# Comparing minibinder edits against a Pirellulaceae BON domain-containing protein

The target is a BON domain-containing protein from Pirellulaceae.

Target sequence: MVTNPKLIPSPKRVHKENVLRAVRRRIDDCRYGFMFRKVSAEFEQGNLILRGCVPSFYLKQNLQELLREIPYVEQVVNDVDVINSCGLSSVRTRKSCC

Starting binder: SAEAIRAYAHEFIKEEGEGATKEEIIQMFVDMYGYDGALAKGRPLTPLEMRELRRMIRQIVEEVIAELNN

All structures and outcomes here are computed predictions about the interface, not measurements.

## Round 1: Y8L+E15L

In the binder's first helix, Tyr8 touches target Met35, Pro55, Ser85 and Leu88 and hydrogen-bonds to the Cys86 backbone, while Glu15 rests on target Phe34. The Y8L+E15L change is predicted to help binding, and this variant becomes the incumbent, the design that further edits build on.

Leu8 keeps target Met35, Pro55 and Leu88, and Leu15 stays on Phe34. Leucine probably suits these greasy surfaces, though neither edit can be credited alone.

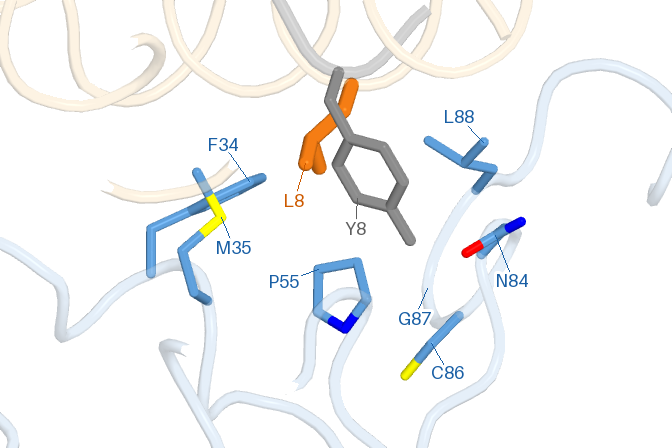
Y8L near target Met35, Pro55 and Leu88, with the old side chain gray, the new one orange and target residues blue. Throughout, dashed lines are the polar contacts of just the one model drawn; some don't hold up in repeat predictions, and the text doesn't count them.

## Round 2: F12K

Phe12, in the binder's first helix, lies against target Phe34 and Met35. With F12K, the binder is expected to bind less avidly than the incumbent.

Lys12 gives up both contacts and hydrogen-bonds to the target's Arg31 backbone, apparently a poor trade for hydrophobic packing.

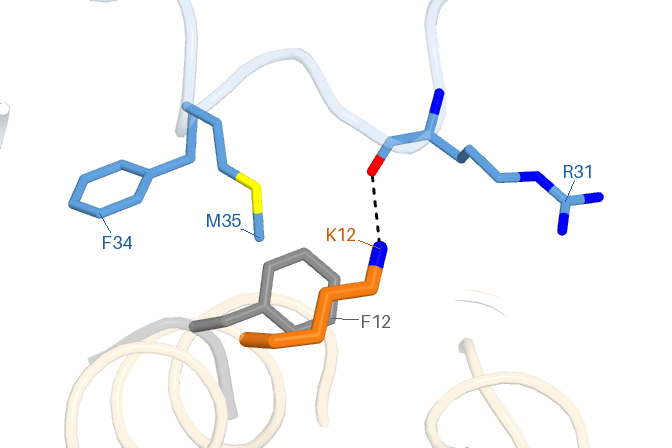
F12K beside target Arg31, Phe34 and Met35.

## Round 3: E11W+M28V

The binder's first-helix Glu11 forms a salt bridge with target Arg37 and touches Leu88; its second-helix Met28 contacts target Tyr32 and Met35. E11W+M28V is predicted to be strongly unfavorable for binding.

Trp11 reaches target Phe34, Leu88 and Val91 and hydrogen-bonds to the Gly87 backbone, but the salt bridge is gone. Val28 keeps only target Tyr32. Either loss could outweigh the added contacts.

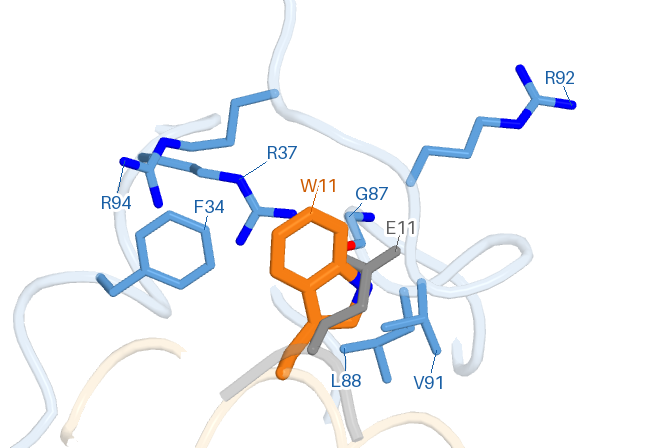
E11W among target Phe34, Arg37, Gly87, Leu88 and Val91.

## Round 4: F12Y+D36N

Binder Phe12 covers target Phe34 and Met35. Its second-helix Asp36 sits against target Ser56 and Phe57 and hydrogen-bonds to the backbone of Phe57 and Tyr58. In the modelled complex, F12Y+D36N binds far less favorably than the incumbent.

No reliable pose emerges, so contacts cannot show which edit is responsible.

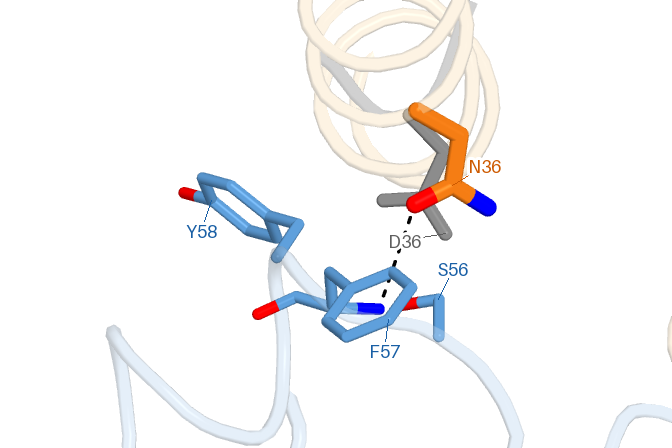
D36N beside target Ser56, Phe57 and Tyr58.

## Round 5: D36E

This edit lengthens binder Asp36, which holds the target backbone at Phe57 and Tyr58. The D36E variant is expected to bind much less tightly than the incumbent.

Its placement is uncertain. Since the charge is unchanged, the extra carbon may push the carboxylate out of hydrogen-bonding position.

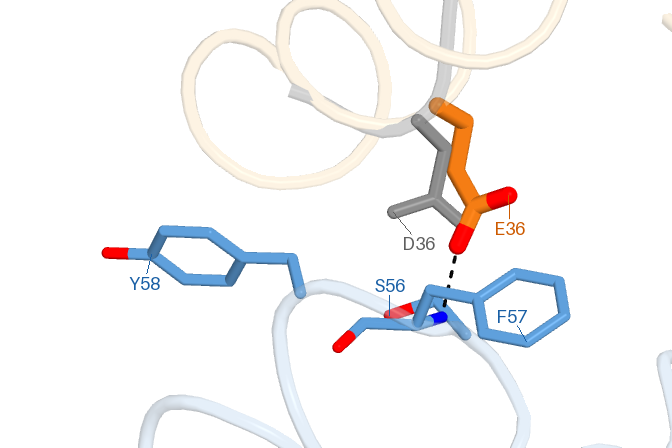
D36E with target Ser56, Phe57 and Tyr58.

## Round 6: D36Q

Binder Asp36, on that same target backbone, now becomes a longer, neutral amide. The D36Q change is predicted to hurt binding badly.

Again there is no dependable pose. The backbone NH groups probably favor a short, negatively charged acceptor.

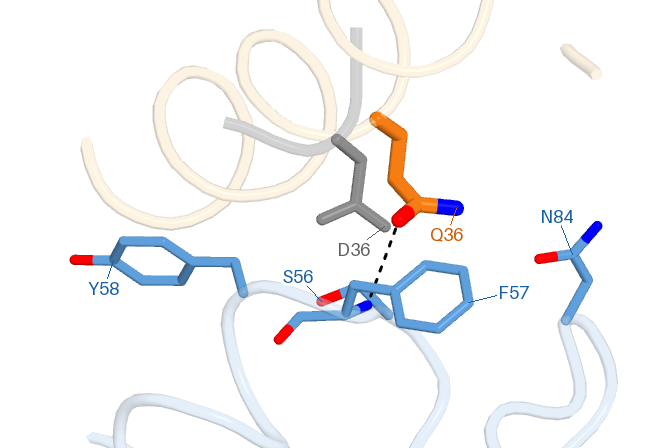
D36Q near target Ser56, Phe57, Tyr58 and Asn84.

## Round 7: E23D

Glu23, in the binder's second helix, makes no lasting target contact. The binder with E23D is expected to bind about as avidly as the incumbent, which stays in place.

Asp23 has no steady partner either, which likely explains the tolerance.

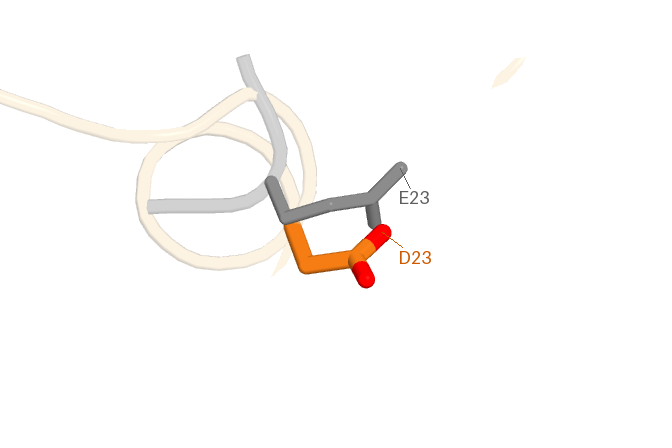
E23D, with no target residue close enough to draw.

## Round 8: E11L

Binder Glu11 pairs with target Arg37 and touches Leu88. E11L is computed to be unfavorable for binding.

Leu11 contacts target Phe34 and Leu88 but cannot form a salt bridge. As with tryptophan, extra packing seems not to replace the acid's polar interactions.

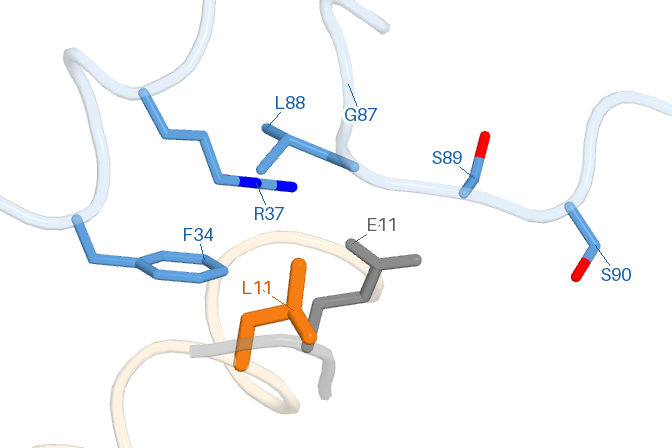
E11L among target Phe34, Arg37 and Leu88.

## Round 9: A7W

Ala7, in the binder's first helix, only grazes target Leu88. In the modelled complex, the A7W variant binds less favorably than the incumbent.

Trp7 settles on target Leu88, while binder Glu11 loses its contact there. The large ring may simply crowd out a neighbor.

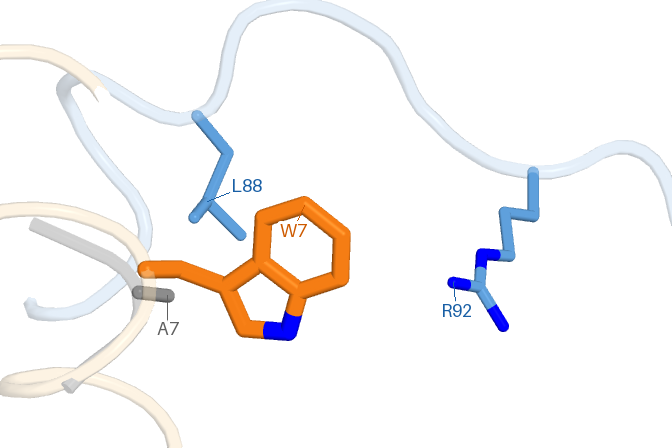
A7W near target Leu88 and Arg92.

## Round 10: A20F

Ala20 sits in the loop between the binder's first two helices, without steady target contact. The A20F variant is expected to bind more tightly than the incumbent, and replaces it.

Phe20 lies against target Arg31, plausibly because an aromatic face suits arginine's flat, charged end. Binder Met32 also gains target Tyr32, while binder Met28 leaves target Met35.

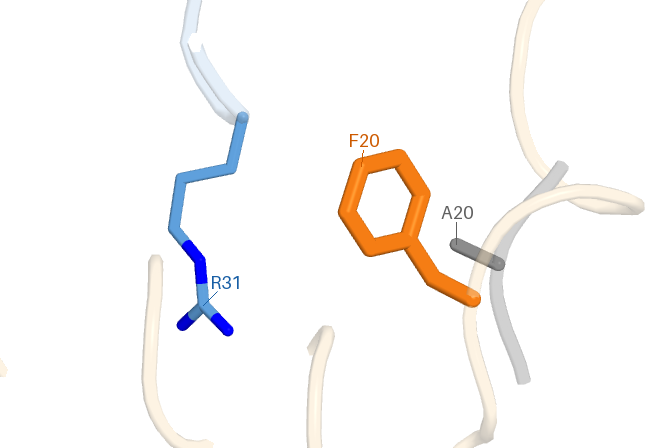
A20F beside target Arg31.

## Round 11: L8E

Binder Leu8 rests on target Met35 and Pro55. The L8E change is predicted to hurt binding.

Glu8 touches the same residues, but burying charge against them is probably costly. Binder Glu11 also loses target Leu88 and the hydrogen bonds it makes to Ser89 in the incumbent.

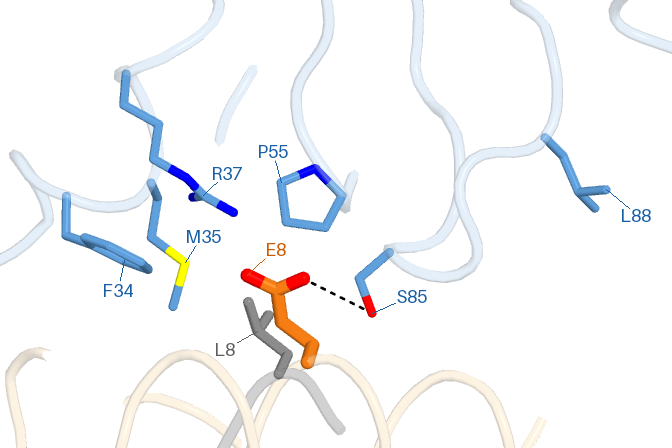
L8E near target Met35, Pro55 and Leu88.

## Round 12: F12V+M32L

Binder Phe12 contacts target Phe34 and Met35, and the binder's second-helix Met32 nestles among target Tyr32, Met35, Tyr58 and Leu59. With F12V+M32L, the binder is expected to bind far less avidly than the incumbent.

The variant cannot be placed with confidence. Both replacements are hydrophobic, so size or shape presumably matters at one or both sites.

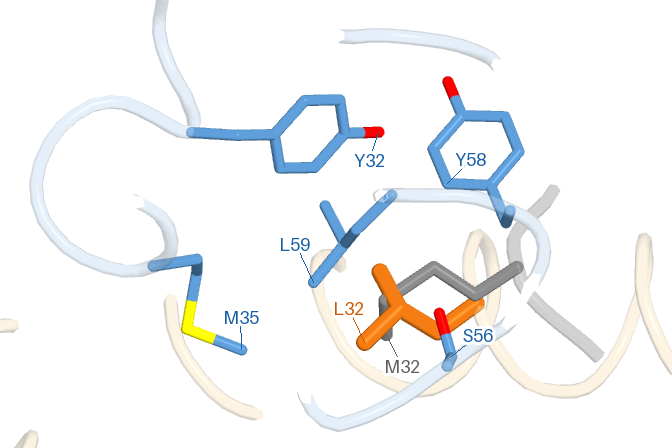
M32L among target Tyr32, Met35, Tyr58 and Leu59.

## Round 13: E11D+M32Y

Binder Glu11 engages target Arg37, Leu88 and Ser89, while binder Met32 fills the hydrophobic patch around target Leu59. E11D+M32Y is predicted to be highly unfavorable for binding.

No trustworthy pose results. Aspartate may fall short of its partners, tyrosine may be too bulky, or both.

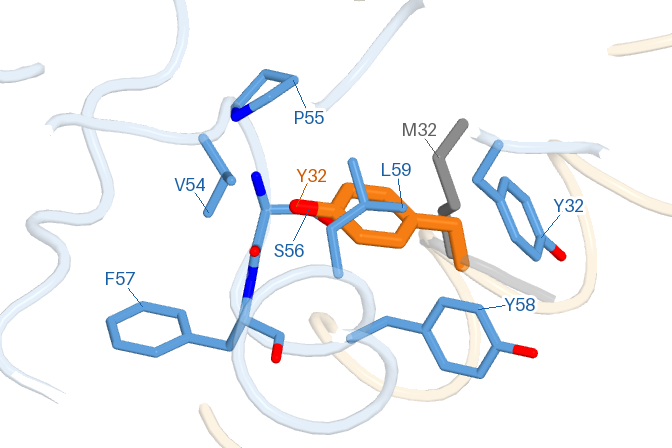
M32Y, laid onto the earlier design's pose, near target Tyr32, Tyr58 and Leu59.

## Round 14: L8K

This edit puts a positive charge where binder Leu8 meets target Met35 and Pro55. In the modelled complex, L8K binds much less favorably than the incumbent.

Lys8 keeps target Pro55 and hydrogen-bonds to the Asn84 backbone, but abandons Met35. Together with L8E, this suggests that the site prefers a nonpolar side chain to either charge.

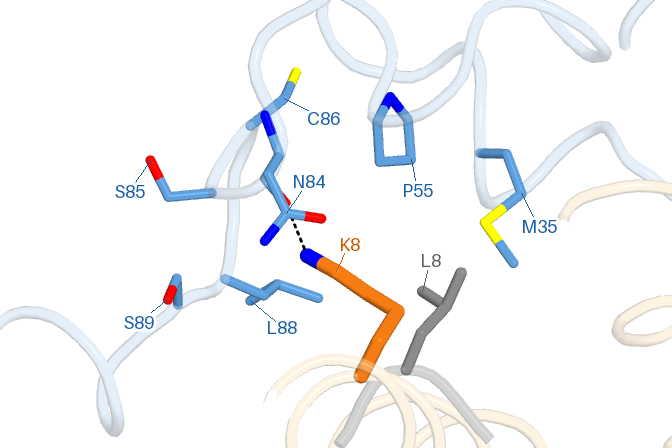
L8K near target Met35, Pro55 and Asn84.

## Round 15: F12L+D31E

Binder Phe12 spans target Phe34 and Met35, and the binder's second-helix Asp31 touches target Tyr58. The F12L+D31E variant is expected to bind far less tightly than the incumbent.

The binder shifts. Leu12 retains only target Phe34, while Glu31 keeps target Tyr58 and hydrogen-bonds to Tyr32. Losing the ring is a plausible cause, given F12K, but the edits are not separated.

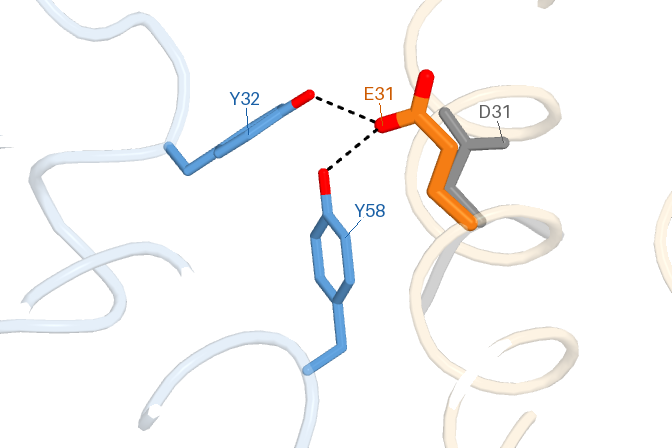
D31E beside target Tyr32 and Tyr58.

## Round 16: E18D+G19K

Glu18 and Gly19 end the binder's first helix, and neither has a steady target partner. The E18D+G19K change is predicted to help binding, and both edits join the incumbent.

Neither new residue makes lasting contact. The binder's Met28 backbone gains a hydrogen bond to target Tyr32, while binder Glu11 loses its bonds to target Ser89. The contacts do not clearly explain the gain.

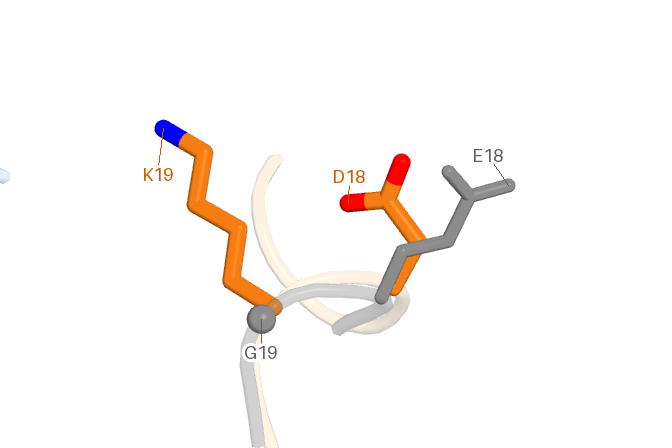
E18D+G19K, with no target residue close enough to draw.

## Round 17: M32Y

Binder Met32 contacts target Tyr32, Met35, Tyr58 and Leu59. With M32Y alone, the binder is expected to bind much less avidly than the incumbent.

The tyrosine touches the same residues, but binder Met28 loses its backbone hydrogen bond to target Tyr32. A rigid ring probably fits this patch less well than flexible methionine.

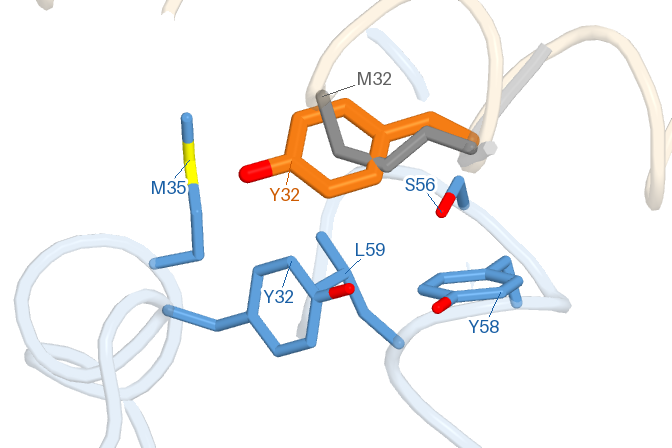
M32Y among target Tyr32, Met35, Tyr58 and Leu59.

## Round 18: M32V+D36N

Binder Met32 occupies that same patch, and binder Asp36 holds the target backbone at Phe57 and Tyr58. M32V+D36N is computed to be very unfavorable for binding.

The pose is unresolved. Valine's shorter reach and asparagine's missing charge could each contribute.

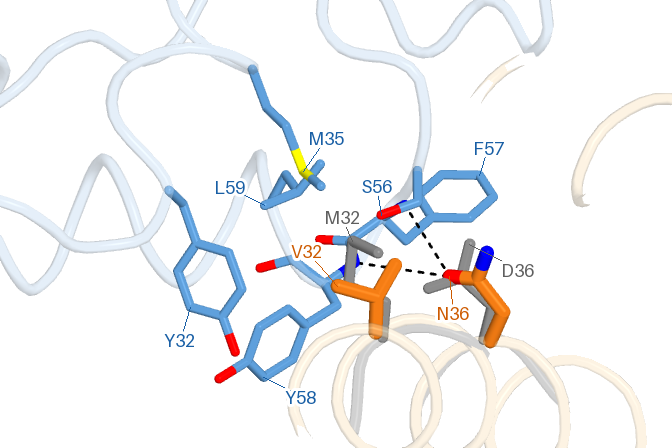
M32V+D36N near target Tyr32, Met35, Phe57, Tyr58 and Leu59.

## What the target wants from a binder

The top-ranked variant carries Y8L+E15L+E18D+G19K+A20F. It is predicted to bind far better than the start, with a confidently modelled interface.

Final sequence: SAEAIRALAHEFIKLEGDKFTKEEIIQMFVDMYGYDGALAKGRPLTPLEMRELRRMIRQIVEEVIAELNN

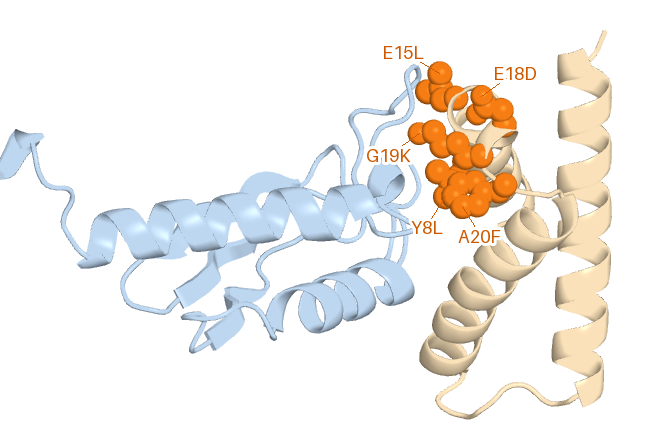
The whole final complex, with the target pale blue, the binder pale orange and side chains that differ from the start as orange spheres.

The predictions favor a closely fitted hydrophobic face. Binder Leu8 covers target Met35 and Pro55, Phe12 covers target Phe34 and Met35, and Leu15 joins it on Phe34. Flexible binder Met32 fits among target Tyr32, Met35, Tyr58 and Leu59. Binder Tyr35 and Leu39 also contact target Phe57, though neither is varied here.

They also favor a short acid, binder Asp36, against the target's Phe57 and Tyr58 backbone, and an aromatic, binder Phe20, on target Arg31. Binder Glu11 is preferred to leucine, although its salt bridge is absent from the final model. Binder Asp18 and Lys19 are favored as a pair, for unclear reasons.

On the binder, the predictions argue against charge at position 8, tryptophan at 7, and replacing Phe12, Met32 or Asp36. Even conservative swaps at those three fare poorly, although several appear only alongside another edit.